The site on this target, a DUF6894 domain-containing protein from Sphingomonas sp. Leaf357, mixes greasy side chains with acidic ones across a helix, strands and loops. A binder has to cover the former without stranding the latter away from water or a partner. Here a 78-residue minibinder takes on that problem.

Target sequence: MPRYFFNIHNDTLTQDYEGREFASLDAAREYAISETRILAAESVRELGHLILDHRIDILTTGHERVATIRFGDVIKIKPHEIGRKS

Starting binder: SEYERLERALEEYKVALEKGRFDEGAIPELEEFIKNPLLPVSWKNFLKQIVENYKAGSSIEVIYMYVRIALREVQKAQ

The predicted pose of the binder on its target:
Amino acid sequence: MPRYFFNIHNDTLTQDYEGREFASLDAAREYAISETRILAAESVRELGHLILDHRIDILTTGHERVATIRFGDVIKIKPHEIGRKS
Amino acid sequence: SEYERLERALEEYKVALEKGRFDEGAIPELEEFIKNPLLPVSWKNFLKQIVENYKAGSSIEVIYMYVRIALREVQKAQ
Repeated sequence: MPRYFFNIHNDTLTQDYEGREFASLDAAREYAISETRILAAESVRELGHLILDHRIDILTTGHERVATIRFGDVIKIKPHEIGRKS
Repeated sequence: SEYERLERALEEYKVALEKGRFDEGAIPELEEFIKNPLLPVSWKNFLKQIVENYKAGSSIEVIYMYVRIALREVQKAQ
């Protein structure tokens, strides 16, 4: 199974030196999305902010960045519809 | 389990921080957890924040915040 590495870019750089095996890039991306949501949720809960360019980068063993999951990619903000009442 | 071991460590840090203390002896223990392949990368980021904020001389409140975050996440997973 391919091995992927997940480097976190928020208030500090957290490099993933060990990586984790996944059946495909799509599986690795699903893991990264779940982990990115945890990071974003705690930023909102504890700091009261969300920095949309904070991210997890997914790399291969060869150090090639093959995906980037940004906080802005995993959060949808939907305004309340003002004209909805009848 | 590794989750239980981490939880116990974080609980000790939390108690000390509530008394205004954080022992630098915790740093080697946190660095070992950061290298543990069984932990989710989001948790390792929270642990790294404890280490980096301690080294940067950040307030006890900031260090305490990341200890609480990590403790909440490990407790949720069990």

Every structure and outcome here is computed, and no binding has been measured. A script picks the swaps, all in the binder, and each trial is built on and compared with the running best.

At the outset, the binder's third helix sets Val41 against target Phe6, Ile8, Tyr31 and Glu35, while its fourth helix faces target Glu42 and Glu46.

Are glutamate in place of Lys48, asparagine in place of Glu52, and glutamine in place of both Met65 and Arg68 expected to enhance or reduce affinity?

Prediction: Expected to reduce it. Glu48 and Asn52 gain hydrogen bonds to target Thr14 and Thr12. However, Gln68 gives up the salt bridge to target Glu46, and Gln65 loses methionine's packing against target Glu46 and Leu47. Those losses probably outweigh the new bonds.

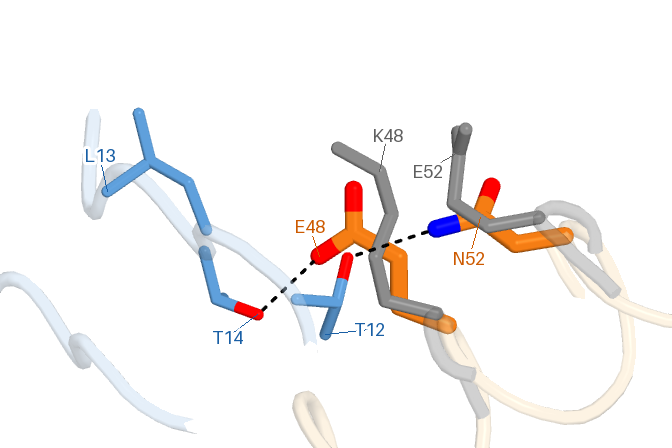
Glutamate in place of Lys48 and asparagine in place of Glu52 near target Thr12 and Thr14, with old side chains gray, new ones orange and target residues blue. Here and below, any dashes link polar atoms that lie close in one sampled model; some don't hold up in repeat predictions, and the text doesn't count them.

How do isoleucine in place of Val41, methionine in place of Gln49, and leucine in place of both Arg72 and Glu73 affect binding strength?

Prediction: Computed binding strength falls sharply. Ile41 keeps valine's contacts and adds target Asp16, while Met49 and Leu73 keep their predecessors' packing partners. The conspicuous loss is Arg72's salt bridges to target Glu42 and Glu46, which leucine cannot form, though any of the swaps could contribute.

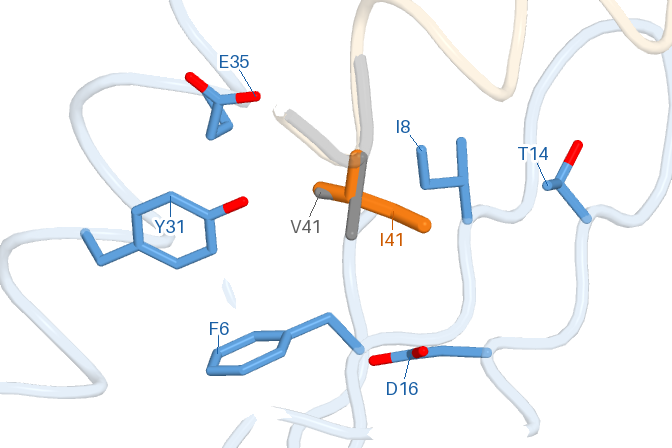
Isoleucine in place of Val41, with target Phe6, Ile8, Asp16, Tyr31 and Glu35.

In the model, does glutamate in place of Gln49 tighten or loosen the complex?

Prediction: It loosens the modelled complex greatly, leaving no reliable pose. Gln49 rests against target Thr12. Glutamate has nearly the same shape but brings a negative charge and cannot donate hydrogen bonds, which may suit this acidic surface poorly.

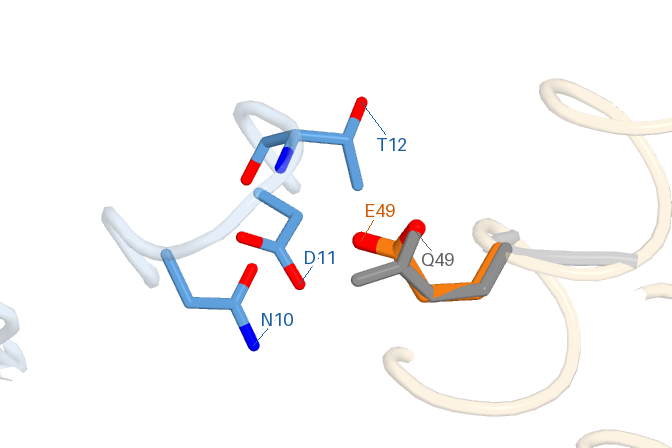
Glutamate in place of Gln49, overlaid on the earlier pose near target Asn10, Asp11 and Thr12.

Is the variant with proline in place of Lys44 a poorer binder than the running best?

Prediction: Yes, it is predicted to be far poorer, and its placement is uncertain. Lys44 only brushes target Thr14 and Glu18, but it sits within the third helix. Proline lacks the backbone hydrogen a helix needs, so it may distort this stretch of interface.

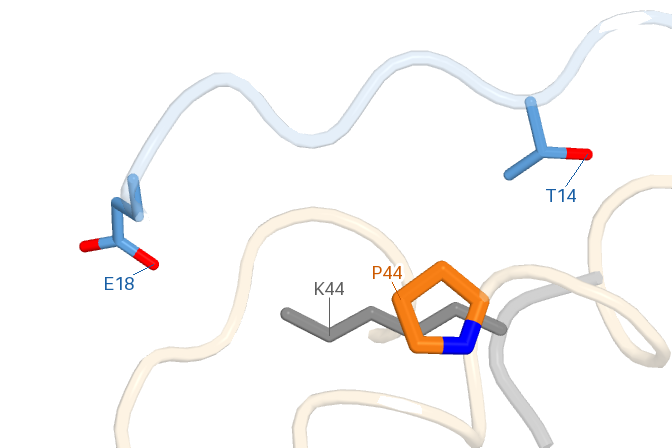
Proline in place of Lys44, overlaid on the earlier pose near target Thr14 and Glu18.

Is histidine in place of Asn45 expected to raise or lower affinity?

Prediction: Expected to raise it greatly, and this becomes the running best. Like asparagine, His45 packs against target Ile8 and Leu39 and hydrogen-bonds to target Asn10 and Thr14. A few packing contacts elsewhere fade, so the contacts alone do not explain the gain. Perhaps the ring fills this half-greasy, half-polar spot more snugly.

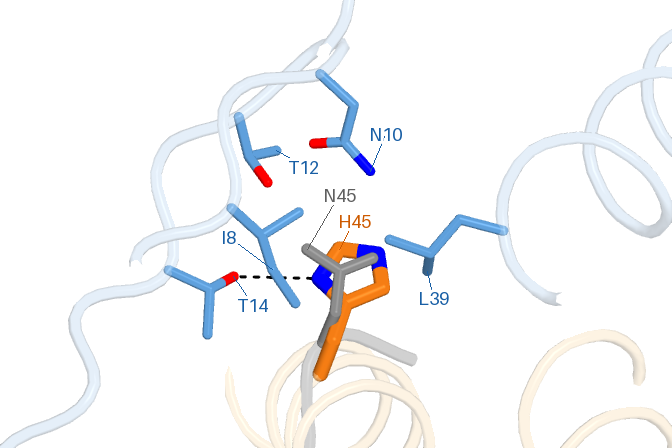
Histidine in place of Asn45, with target Ile8, Asn10, Thr14 and Leu39.

What happens to binding strength with valine in place of Ile34, threonine in place of Arg68, alanine in place of Arg72 and leucine in place of Glu73?

Prediction: Modelled binding strength decreases. Val34 remains peripheral, and Leu73 keeps the contact with target Ile38. Thr68 and Ala72, both short and uncharged, lose steady contact altogether. Leaving target Glu42 and Glu46 without their arginine partners is the likeliest cost.

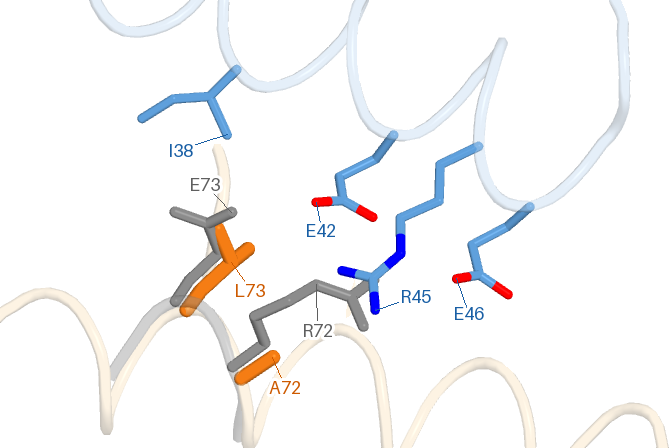
Alanine in place of Arg72 and leucine in place of Glu73, with target Ile38, Glu42, Arg45 and Glu46.

Does the modelled complex tighten or loosen with aspartate in place of Pro37, phenylalanine in place of Lys44, asparagine in place of Gln49 and threonine in place of Glu73?

Prediction: It loosens considerably in the model. Asp37, in a loop, gains a backbone hydrogen bond to target Arg20. But Phe44 forfeits the salt bridge that Lys44 now makes with target Glu18, Asn49 loses touch, and Thr73 only grazes target Ile38. The binder's Val41 also slips off target Ile8, and its Arg68 off target Glu46, suggesting widespread disturbance.

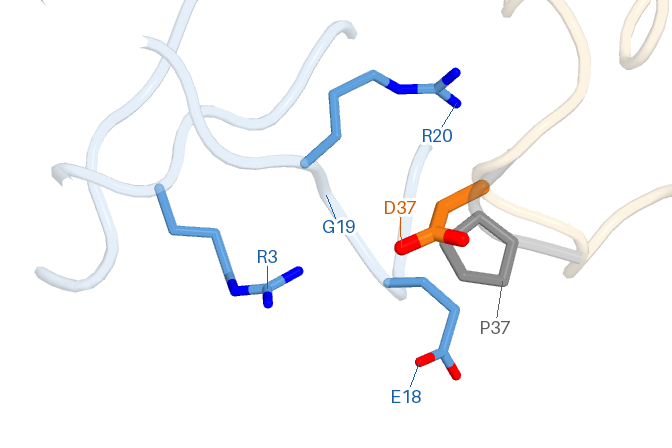
Aspartate in place of Pro37, with target Arg3, Glu18, Gly19 and Arg20.

Does histidine in place of Gln49 make a poorer binder than the running best?

Prediction: Yes, a poorer one by calculation. Gln49 now lightly touches target Thr12 and Thr14, and histidine reaches only Thr12. So small a change in contacts explains little, but it suggests that negative charge is not the only way to upset this position.

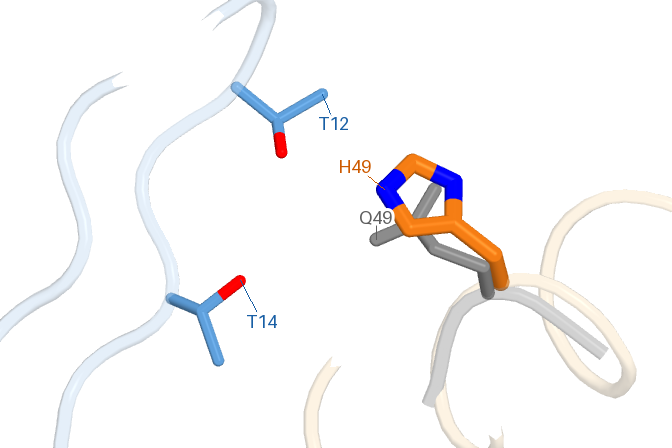
Histidine in place of Gln49, with target Thr12 and Thr14.

Are threonine in place of Pro37, glutamine in place of Pro40, lysine in place of His45 and arginine in place of Ile69 expected to help or hurt affinity?

Prediction: Expected to hurt it badly, with no trustworthy pose. Losing the prolines may slacken the loop before the third helix, and lysine would bring a charge against target Ile8 and Leu39. Ile69's packing against target Glu42 and Glu46 is also at stake. These effects cannot be separated.

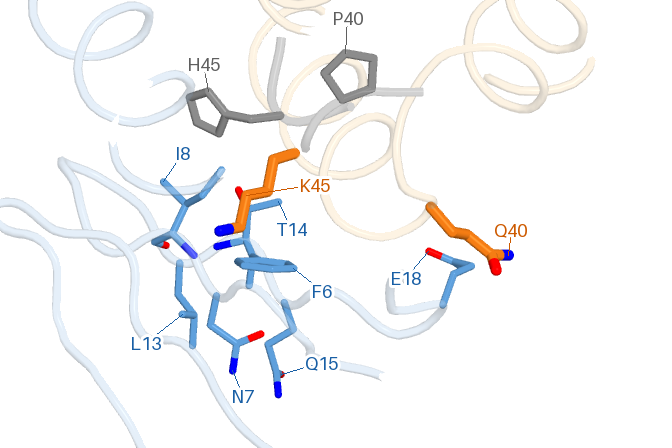
Lysine in place of His45 and glutamine in place of Pro40, overlaid on the earlier pose near target Phe6, Ile8, Thr14 and Glu18.

How does binding strength respond to glycine in place of Ala26, arginine in place of Lys35, tyrosine in place of Phe46 and leucine in place of Glu73?

Prediction: Predicted binding strength increases, and all four swaps join His45 in the running best. Gly26 makes no steady contact, and Arg35 merely skims target Glu18. Tyr46 retains packing against target Leu39 and Glu42 but not Ile38. Leu73 still covers target Ile38 and removes a negative charge beside target Glu42. That relief is a plausible benefit, though unproven: Leu73 also appears in two losing variants, both lacking Arg72.

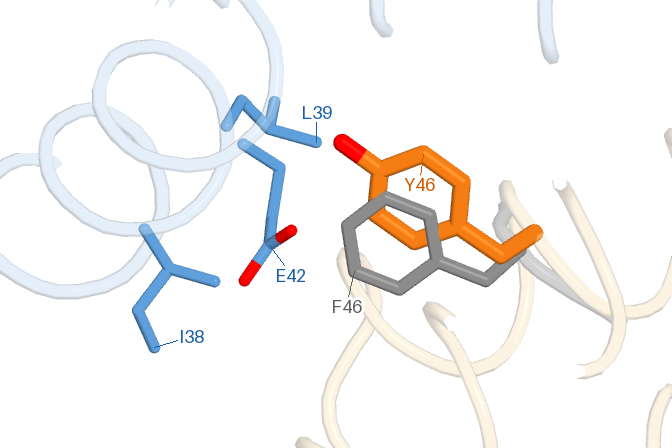
Tyrosine in place of Phe46, with target Ile38, Leu39 and Glu42.

In the model, is the complex tighter or looser with aspartate in place of Val41, tyrosine in place of Lys44, asparagine in place of Arg72 and alanine in place of Leu73?

Prediction: The computed complex is much looser, with no dependable pose. Aspartate would put an acid into valine's greasy niche beside target Glu35. The other swaps remove the charges pairing with target Glu18, Glu42 and Glu46 and shrink the cover over target Ile38. Any could matter.

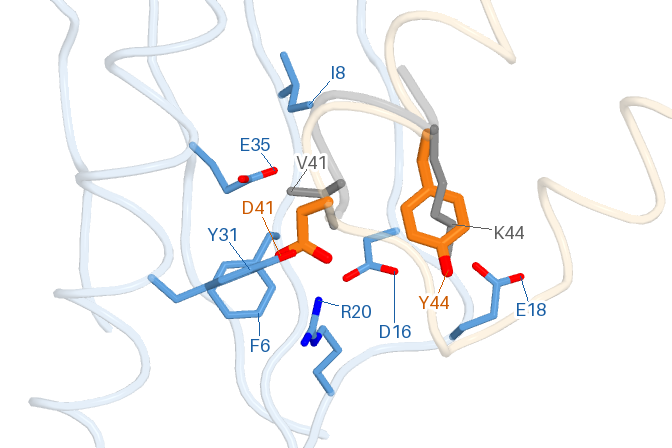
Aspartate in place of Val41 and tyrosine in place of Lys44, overlaid on the earlier pose near target Phe6, Ile8, Glu18 and Glu35.

Is the variant with tyrosine in place of Val41 a weaker binder than the running best?

Prediction: Yes, it is modelled as far weaker. Tyr41 gains hydrogen bonds to target Asp16 and the backbone of Gly19, and more form elsewhere. Yet it loses valine's packing against target Ile8 and Glu35. The large ring seems to reach past the niche, and extra hydrogen bonds apparently cannot replace a close fit.

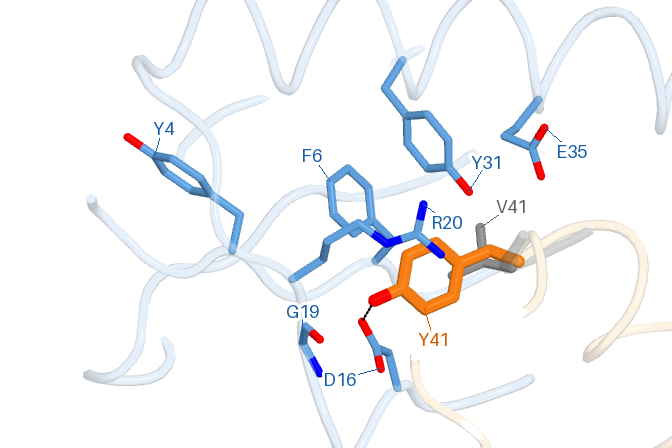
Tyrosine in place of Val41, with target Phe6, Asp16, Gly19, Arg20 and Tyr31.

Are tryptophan in place of Ser42, histidine in place of Lys48, asparagine in place of Gln49 and glutamate in place of Arg72 expected to enhance or reduce affinity?

Prediction: Expected to reduce it steeply, and the model cannot place the binder with confidence. Little Ser42 hydrogen-bonds to target Glu35 and nestles against target Ile38 and Leu39, where tryptophan probably lacks room. Glu72 would face target Glu42 and Glu46 with a repelling charge. Binder positions 48 and 49 have only light contacts to lose.

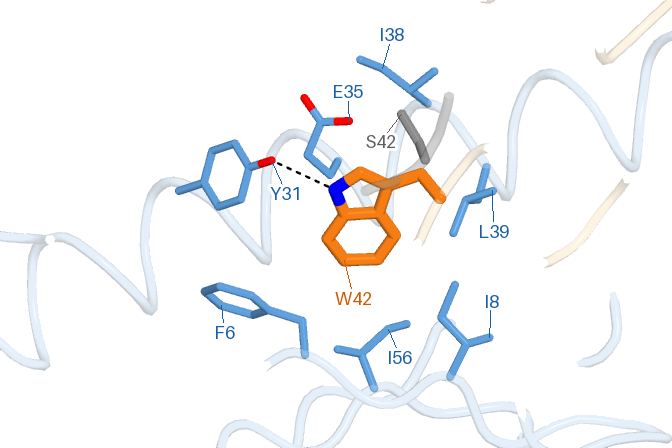
Tryptophan in place of Ser42, overlaid on the earlier pose near target Glu35, Ile38 and Leu39.

What do glutamine in place of Tyr46, tyrosine in place of Lys48, arginine in place of Met65 and lysine in place of Ile69 do to binding strength?

Prediction: Computed binding strength drops a long way. Tyr48 gains packing against target Thr14, but Gln46 and Lys69 lose target Glu42, and Arg65 loses target Leu47. Neither new positive charge forms a salt bridge, and Arg68's bridge to target Glu46 disappears. Nonpolar packing appears more useful here than extra charge.

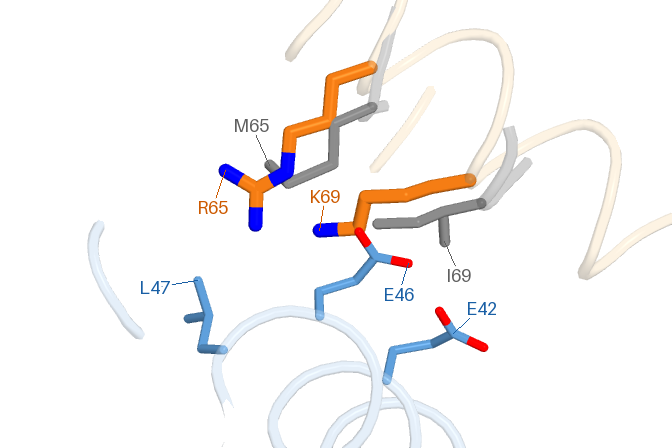
Lysine in place of Ile69 and arginine in place of Met65, with target Glu42, Glu46 and Leu47.

Does the model tighten or loosen the complex given lysine in place of Pro40, phenylalanine in place of Val41, valine in place of His45 and serine in place of Arg72?

Prediction: The modelled complex loosens drastically, and its pose is unresolved. Pro40 makes only glancing contacts, but phenylalanine may overfill valine's niche, Val45's side chain cannot hydrogen-bond to target Asn10 or Thr14, and Ser72 cannot form salt bridges. The blame cannot be assigned to one swap.

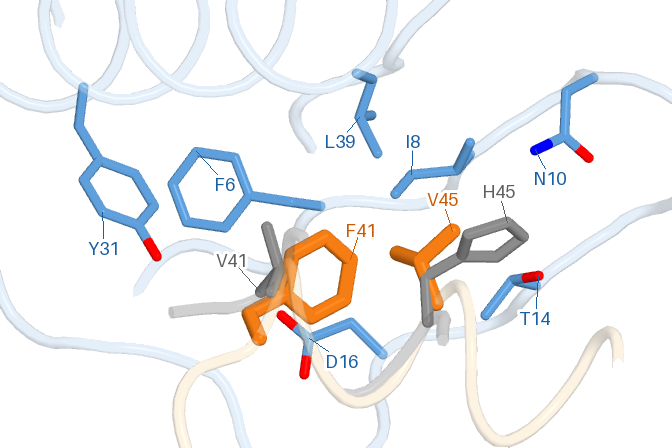
Phenylalanine in place of Val41 and valine in place of His45, overlaid on the earlier pose near target Phe6, Ile8, Asn10 and Thr14.

With lysine in place of Pro37, arginine in place of Leu38, isoleucine in place of Lys48 and serine in place of Arg72, is the binder poorer than the running best?

Prediction: Yes, it is predicted to be poorer. Lys37 packs against target Glu18 but approaches the like-charged target Arg3, while Arg38 and Ile48 stay marginal. Ser72 gives up the bridges to target Glu42 and Glu46, probably the main cost.

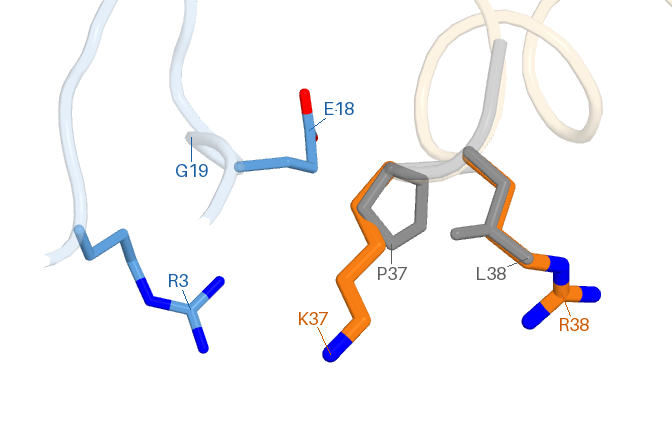
Lysine in place of Pro37 and arginine in place of Leu38, with target Arg3, Glu18 and Gly19.

The best design overall adds Gly26, Arg35, His45, Tyr46 and Leu73 to the starting binder. It is predicted to bind far better than the start, with a confidently modelled interface.

Final binder: SEYERLERALEEYKVALEKGRFDEGGIPELEEFIRNPLLPVSWKHYLKQIVENYKAGSSIEVIYMYVRIALRLVQKAQ

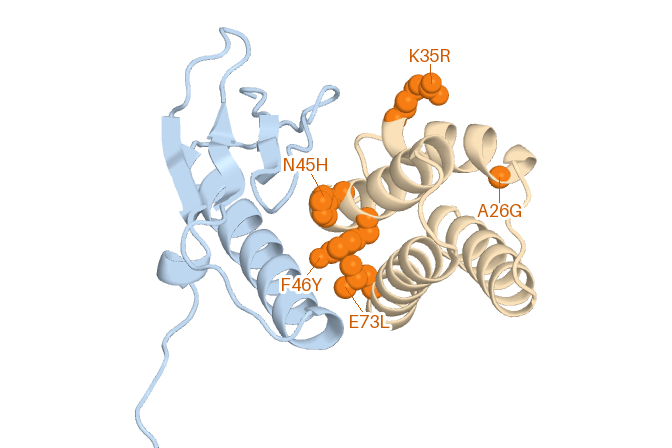
The final complex, with the target pale blue, the binder pale orange and the changed side chains as orange spheres.

On the binder's third helix, the predictions favor compact Val41 against target Phe6, Ile8 and Tyr31, small polar Ser42 bonded to target Glu35, and an aromatic ring at position 46 over target Leu39. His45, which both packs and hydrogen-bonds, is the only gain traced to a single swap. Lys44 pairs with target Glu18, and glutamine fares best at position 49.

On the binder's fourth helix, they favor nonpolar Met65, Ile69 and Leu73 for packing, with Arg68 and Arg72 answering target Glu46 and Glu42, although this evidence comes from grouped swaps. They argue against a bulky ring at binder position 41, proline at 44, an acid at 49, and trading established packing or salt bridges for hydrogen bonds at the rim.